# Recognition of ClpS by a designed antibody Fv

The target is ClpS, the ATP-dependent Clp protease adapter protein, from an unclassified Rhizobium: MSDNDIALKPKARSKPKLDRPKLYKVILVNDDFTPREFVIMVLKAVFRMSEETGYRVMLTAHKLGTSVVVVCAKDIAETKAKEAVDFGKEAGFPLMFVTEPEE

The starting Fv: VH: EVQLQESGPSLVKPSQTLSLTCSVTGDSVSSGQWNWIRKFPGNKLEYMGYIFYKGFTDYNPSLESRISITRDTSKNQYYLQLNSVTTEDTATYFCARINYASGRSYWGQGTTLTVSS VL: QAVVTQESALTTSPGETVTLTCRSSTGAITTKNFVNWVQEKPDHLFTGLIGGTSNRVPGVPARFSGSLIGDKAALTITGAQTEDEAIYFCALRTKTARVFGGGTKLTVL

This is the structural model for those sequences.
Amino acid sequence: MSDNDIALKPKARSKPKLDRPKLYKVILVNDDFTPREFVIMVLKAVFRMSEETGYRVMLTAHKLGTSVVVVCAKDIAETKAKEAVDFGKEAGFPLMFVTEPEE
Amino acid sequence: EVQLQESGPSLVKPSQTLSLTCSVTGDSVSSGQWNWIRKFPGNKLEYMGYIFYKGFTDYNPSLESRISITRDTSKNQYYLQLNSVTTEDTATYFCARINYASGRSYWGQGTTLTVSS
Amino acid sequence: QAVVTQESALTTSPGETVTLTCRSSTGAITTKNFVNWVQEKPDHLFTGLIGGTSNRVPGVPARFSGSLIGDKAALTITGAQTEDEAIYFCALRTKTARVFGGGTKLTVL
Repeated sequence: MSDNDIALKPKARSKPKLDRPKLYKVILVNDDFTPREFVIMVLKAVFRMSEETGYRVMLTAHKLGTSVVVVCAKDIAETKAKEAVDFGKEAGFPLMFVTEPEE
Repeated sequence: EVQLQESGPSLVKPSQTLSLTCSVTGDSVSSGQWNWIRKFPGNKLEYMGYIFYKGFTDYNPSLESRISITRDTSKNQYYLQLNSVTTEDTATYFCARINYASGRSYWGQGTTLTVSS
Repeated sequence: QAVVTQESALTTSPGETVTLTCRSSTGAITTKNFVNWVQEKPDHLFTGLIGGTSNRVPGVPARFSGSLIGDKAALTITGAQTEDEAIYFCALRTKTARVFGGGTKLTVL
């Protein structure tokens, strides 16, 4: 008889492991080339922000160098970041959104 | 295939407003970016501006006080308006759809405008 | 106010490699400037060749390539052909505007 037999006491059932998707930040990176109005347009179109929220996110990136845009599942974060970057590329701006894990 | 054609007057007097139309077939002016570019005597090109997704416009700062680019999706057209023209605005005007990342572009044949009294 | 400078004219021969350059008064050209190259042939026939510094437009002959060389952008024609006789413009984004270069007239003799 060992501590393993004592471990036969009823324990709470192990919960099903619900693996949450690891969350990722989408981060707007400031640059000196992309017009403010263009940044706000992309934030509205891709990330469904209001004009007011888009302005605040843009201004945060301008002041601090970066701004968190959204936190979501990895595949969504990467898809939206790519979509936003591609708008900039088509228009000829080096608009940058990056993704990184949220811990 | 995307095709673009410019139309408008060939002669405008100083101080008047130039208005040009670009008629587009093969794609919708509601998507992509739709540019106005002019070529001066002496073969210099000047980027004037474009209209893009959701009505975003980007203008050459030297023209910003005088230029307006708009579109009408029901007619599949976009427009250049240039106020207060002078003889220095004499040029051939082109409409163009340009993707700056890929370099793919479609240009109209150009329309020559003379500003003269 | 940015000035974008190109050679005014260059002459080459069929089969030769020729490089056209594009320089900005605002400093070194990088991929952030989104350099485009366009070809103009008579009667205002414009053809996009290169976008985003080095991306060749589908259907453009492989002899055309775009690159950065030092602080300049470059269009290289490897094995020039007589139909390449044209005027070539670069265009780039500065912090304030998209600006065309003055154009290079390429003669192929």

All structures and effects reported here come from computational prediction, not measurement. Numbering is sequential along each chain, and antibody residues carry the prefix VH or VL.

The site has a helical part and a loop part. VH CDR2 covers target E37, F38, M41, A45 and F87, while VH CDR3 makes backbone hydrogen bonds with target K89 and E90. VL meets the target loops bearing D32, F33 and G92 to P94. Each mutant is made from, and compared with, the baseline, the best design so far.

## VH against the helices

The mutation VH F52->D replaces a ring that lies against target F38, M41, F87 and E90. It is predicted to be strongly deleterious. The complex can no longer be modelled reliably, plausibly because a carboxylate is costly to bury among hydrophobic side chains and beside a glutamate.

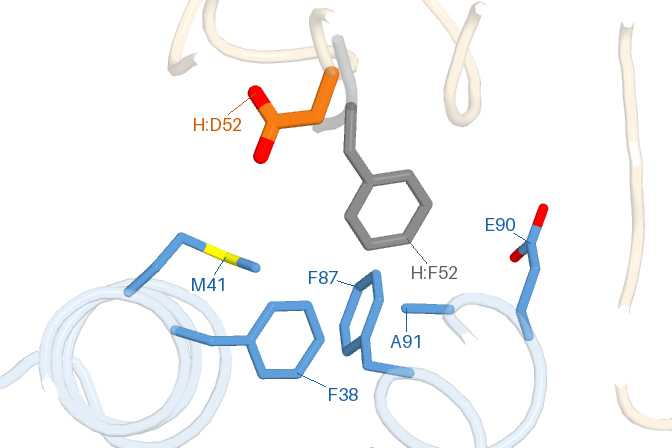
VH F52->D laid onto the baseline pose, with the old side chain gray, the new one orange and target F38, M41, F87, E90 and A91 blue. Only one of the repeated predictions is pictured each time, with dashes for its possible hydrogen bonds; some don't hold up in repeat predictions, and the text doesn't count them.

VH N99->Y enlarges a residue touching target E90. The predicted effect is severely deleterious. The tyrosine finds no stable contact and the Fv shifts, losing the hydrogen bonds from VH Q33 and VH Y100 to target E90 and the salt bridge from VL K95 to target D32. The ring probably does not fit.

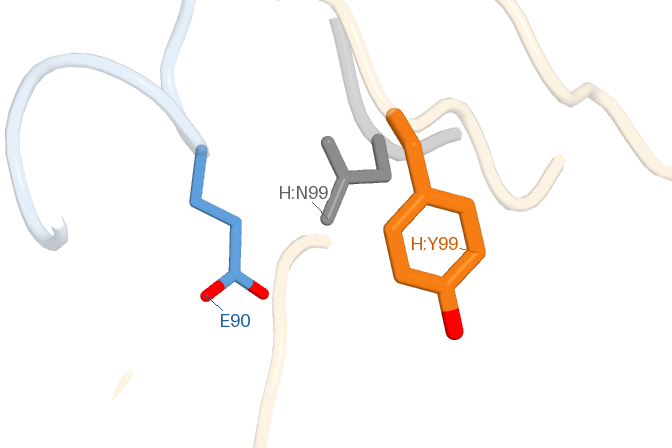
VH N99->Y beside target E90.

## VL and the target loops

VL R98->N removes an arginine that only grazes target G92. This is predicted to be beneficial, and the mutant becomes the baseline. The asparagine has no consistent target partner, and VH Y100 loses its hydrogen bond to target E90 and its contact with A91, so the contacts do not explain the gain.

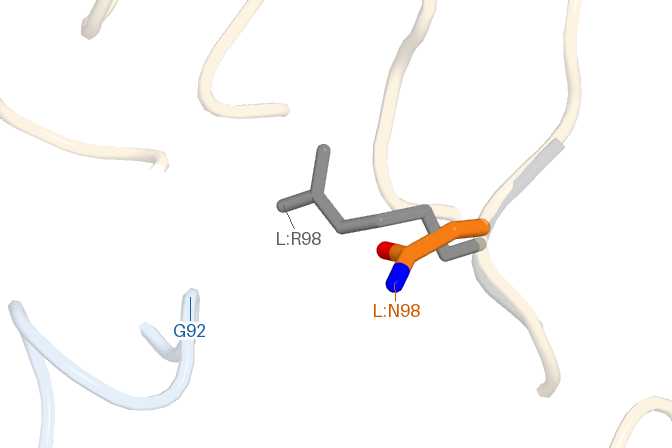
VL R98->N near target G92.

VL T94->N alters another marginal contact, this one with target F33. The mutation is predicted to be strongly deleterious. Asparagine brushes the same residue just as lightly; the cause may instead lie in how the branched threonine shapes its own loop.

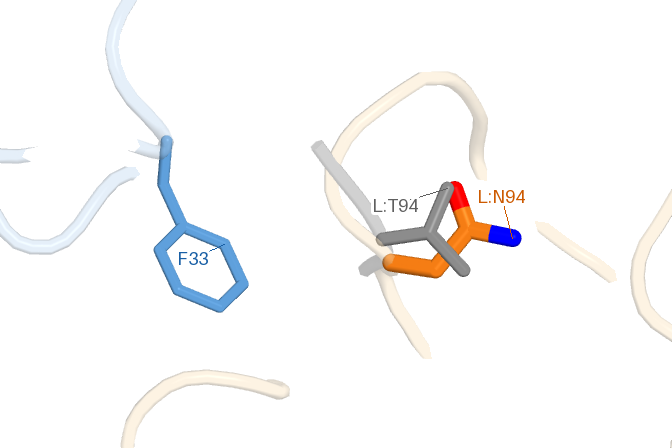
VL T94->N near target F33.

In VL F34->M, a flexible chain replaces a ring spanning target K89, G92, F93 and P94. A deleterious effect is predicted. Methionine keeps only the G92 contact, and VH Q33 loses a hydrogen bond to the target A91 backbone. A broad, flat side chain seems to cover this loop better.

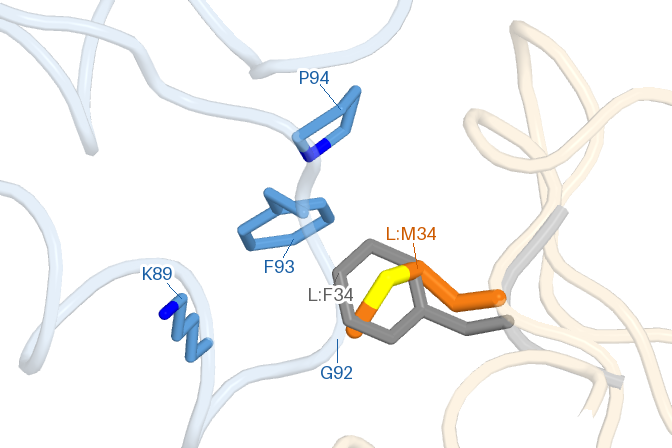
VL F34->M with target K89, G92, F93 and P94.

## VH around target F87 to A91

VH Q33->L removes the amide that, in the baseline, bonds to the backbone of target A91. Predicted to be beneficial, it joins VL R98->N in the baseline. Leucine rests against A91, while VH Y100 and VH A101 gain backbone hydrogen bonds with target E90 and K89, respectively. A modest nonpolar group here may help the neighbouring loop settle.

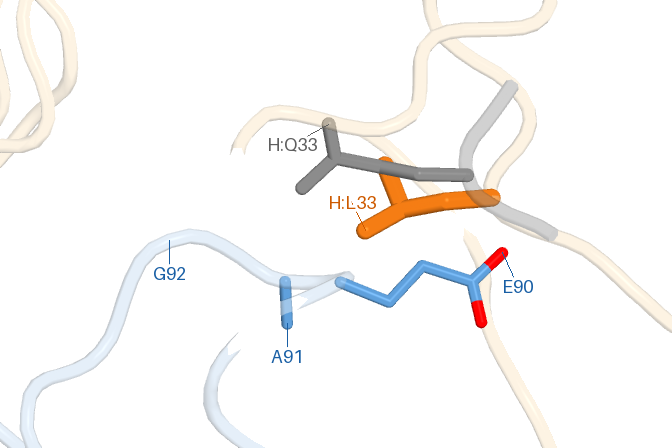
VH Q33->L with target E90, A91 and G92.

VH Y53->L trims a side chain that contacts target M41, A45 and F87. The predicted effect is beneficial, and the mutation is carried forward. Leucine retains M41 and F87, and VH K54 takes over the contact with A45. This nonpolar patch may accommodate a compact aliphatic group more easily than a phenol.

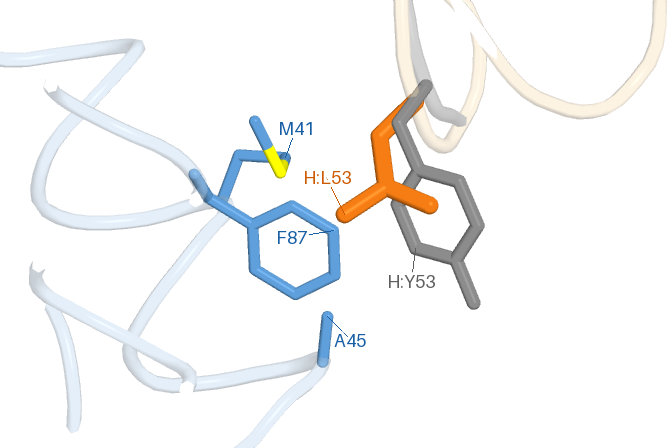
VH Y53->L with target M41, A45 and F87.

VH A101->Y puts a ring where a methyl group sits beside target K89. The change is predicted to be neutral and is not kept. Tyrosine also touches only K89, suggesting that the extra bulk finds little to do.

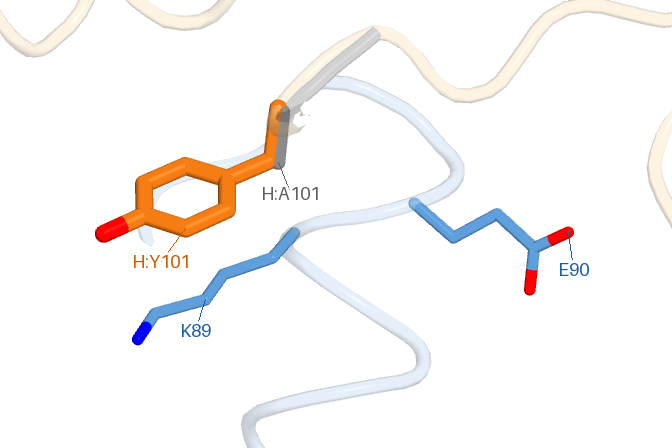
VH A101->Y with target K89 and E90.

VH F52->L exchanges aromatic for aliphatic at a position now touching target F38, F87, E90 and A91. A strongly deleterious effect is predicted. Leucine reaches only target F38 and M41, and a regained salt bridge between VL K95 and target D32 does not compensate. Together with the aspartate mutant, this suggests that the site needs the ring's size and shape as well as its hydrophobicity.

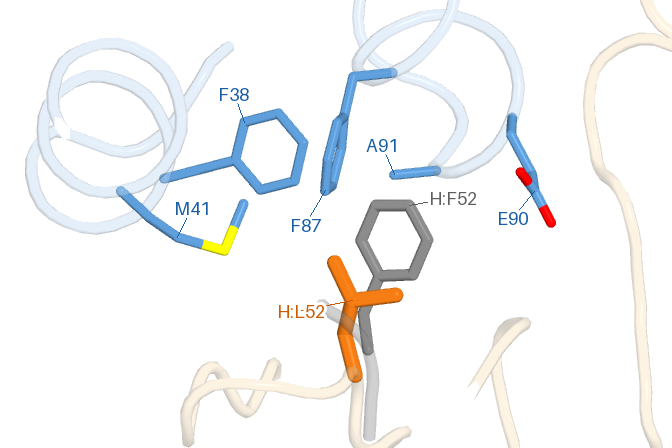
VH F52->L among target F38, M41, F87, E90 and A91.

## Both chains near target A91 and F93

VL R93->M takes the charge from a residue lying against target F93. It is predicted to be highly deleterious, and no dependable binding geometry emerges. Guanidinium groups pair well with aromatic rings, which may be what methionine cannot reproduce.

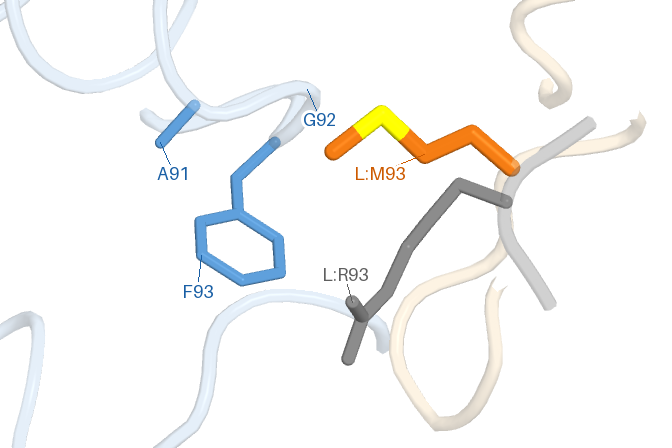
VL R93->M laid onto the baseline pose, with target A91, G92 and F93.

VH Y50->R replaces a tyrosine that hydrogen bonds to the target A91 backbone. The prediction is neutral, so the baseline stands. Arginine keeps that bond and leans on A91, while VH Y100 adds contact with target E90. One long hydrogen bond donor can apparently stand in for another.

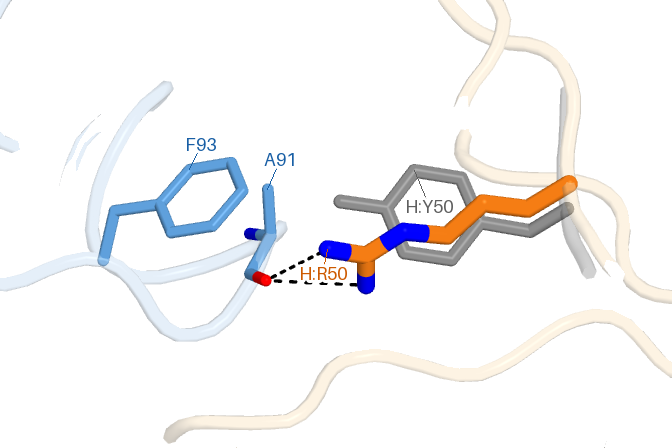
VH Y50->R with target A91 and F93.

VH L33->W greatly enlarges the side chain resting on target E90 and A91. The result is predicted to be strongly deleterious, with the Fv's placement left uncertain. Since glutamine is accommodated and leucine preferred, the indole probably exceeds the available space.

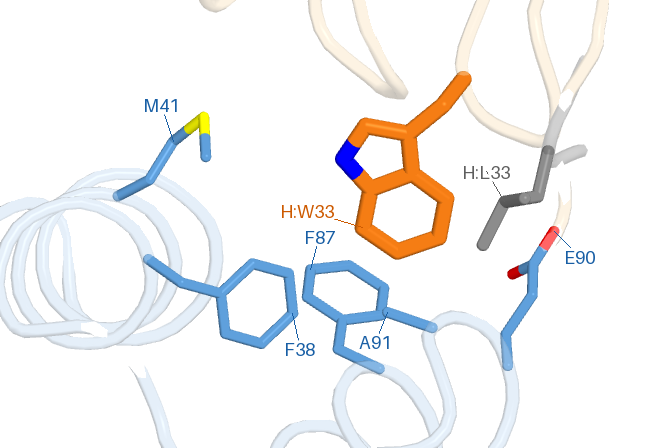
VH L33->W with target F38, M41, F87, E90 and A91.

## Side chains of VH CDR2 and CDR3

VH F56->S removes a ring that covers target E37 and F38. A severely deleterious effect is predicted. No reliable model of the complex results, but a small polar serine would presumably leave the hydrophobic surface of F38 exposed.

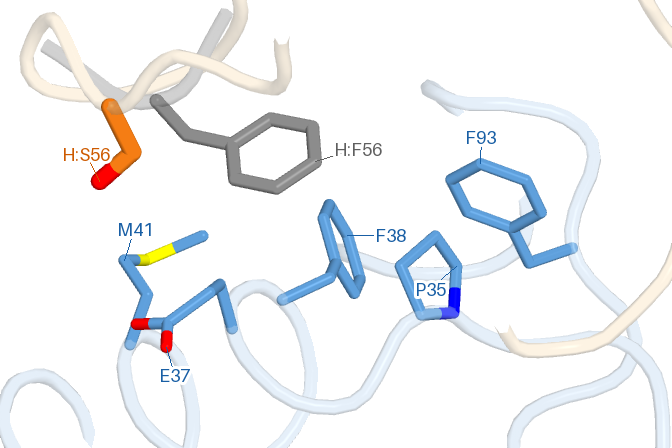
VH F56->S with target P35, E37, F38, M41 and F93.

VH Y100->F deletes the hydroxyl from a residue that touches target A91 and shares a backbone hydrogen bond with E90. This mutant is predicted to be neutral and is set aside. The backbone bond survives and the ring adds target G92; elsewhere, VH L53 gains target A45 and VH Y50 loses its bond to A91. The deleted hydroxyl appears dispensable.

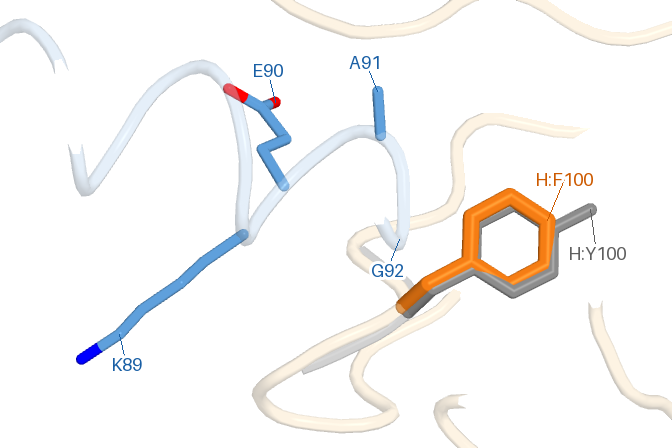
VH Y100->F with target K89, E90, A91 and G92.

VH K54->L replaces a lysine lying along target M41 and A45. The predicted effect is neutral, and lysine stays. Leucine holds both contacts and adds target K44, while VH Y50 again loses its hydrogen bond. The lysine's hydrocarbon stem probably matters more than its charge.

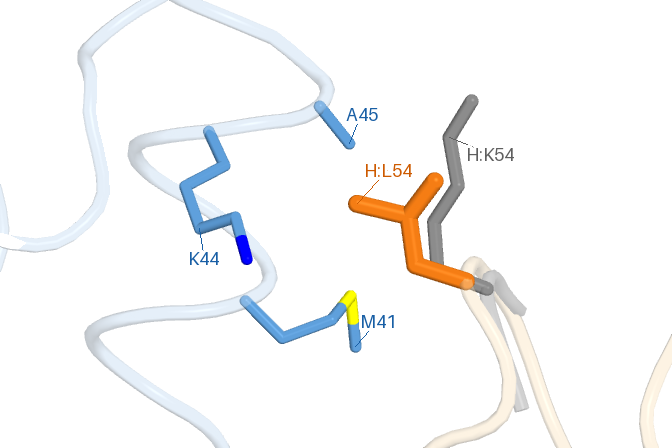
VH K54->L with target M41, K44 and A45.

VH Y50->V shortens the side chain that reaches the target A91 backbone. It is predicted to be strongly deleterious. Valine makes no lasting target contact, and VH K54 loses target A45. Because two neutral mutants also lack the A91 hydrogen bond, the likelier cause is loss of the length and bulk that tyrosine and arginine share.

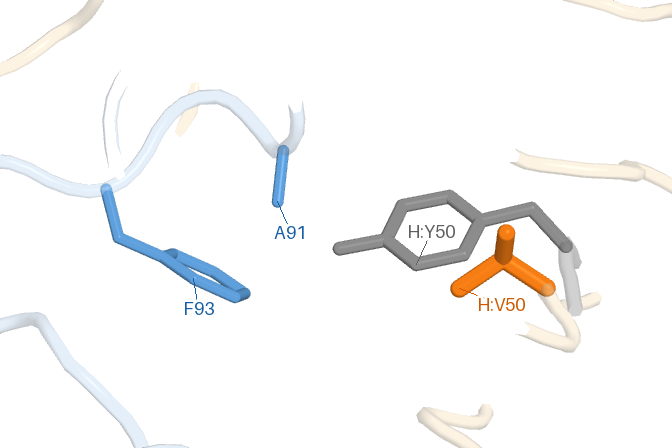
VH Y50->V with target A91 and F93.

## The whole interface

The best design combines VH Q33->L / VH Y53->L / VL R98->N. Together these mutations are predicted to be strongly beneficial relative to the start, and the interface is modelled with confidence.

Its sequence: VH: EVQLQESGPSLVKPSQTLSLTCSVTGDSVSSGLWNWIRKFPGNKLEYMGYIFLKGFTDYNPSLESRISITRDTSKNQYYLQLNSVTTEDTATYFCARINYASGRSYWGQGTTLTVSS VL: QAVVTQESALTTSPGETVTLTCRSSTGAITTKNFVNWVQEKPDHLFTGLIGGTSNRVPGVPARFSGSLIGDKAALTITGAQTEDEAIYFCALRTKTANVFGGGTKLTVL

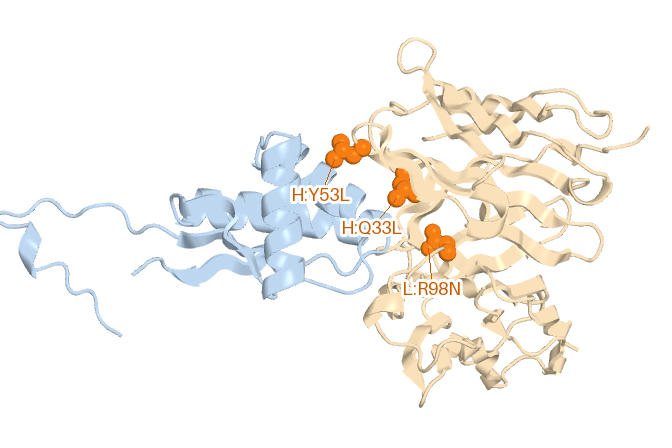
The final complex, with the target pale blue, the Fv pale orange and side chains that differ from the start as orange spheres.

The predictions favor three aromatic rings to carry the interface: VH F52 against target F38 and F87, VH F56 over target E37 and F38, and VL F34 across target K89 and G92 to P94. They also favor VL R93 against target F93 and a long side chain, tyrosine or arginine, at VH 50. Medium-sized nonpolar residues suit VH 33 and VH 53, and asparagine is preferred to arginine at VL 98. VH 54, VH 100 and VH 101 each tolerate the one substitution tried, without gain.

The changes to avoid are replacing the three rings with smaller or more flexible groups, removing the guanidinium at VL 93, shortening VH 50, and placing large aromatics at VH 33 or VH 99. VL T94 is also best retained, although it scarcely meets the target.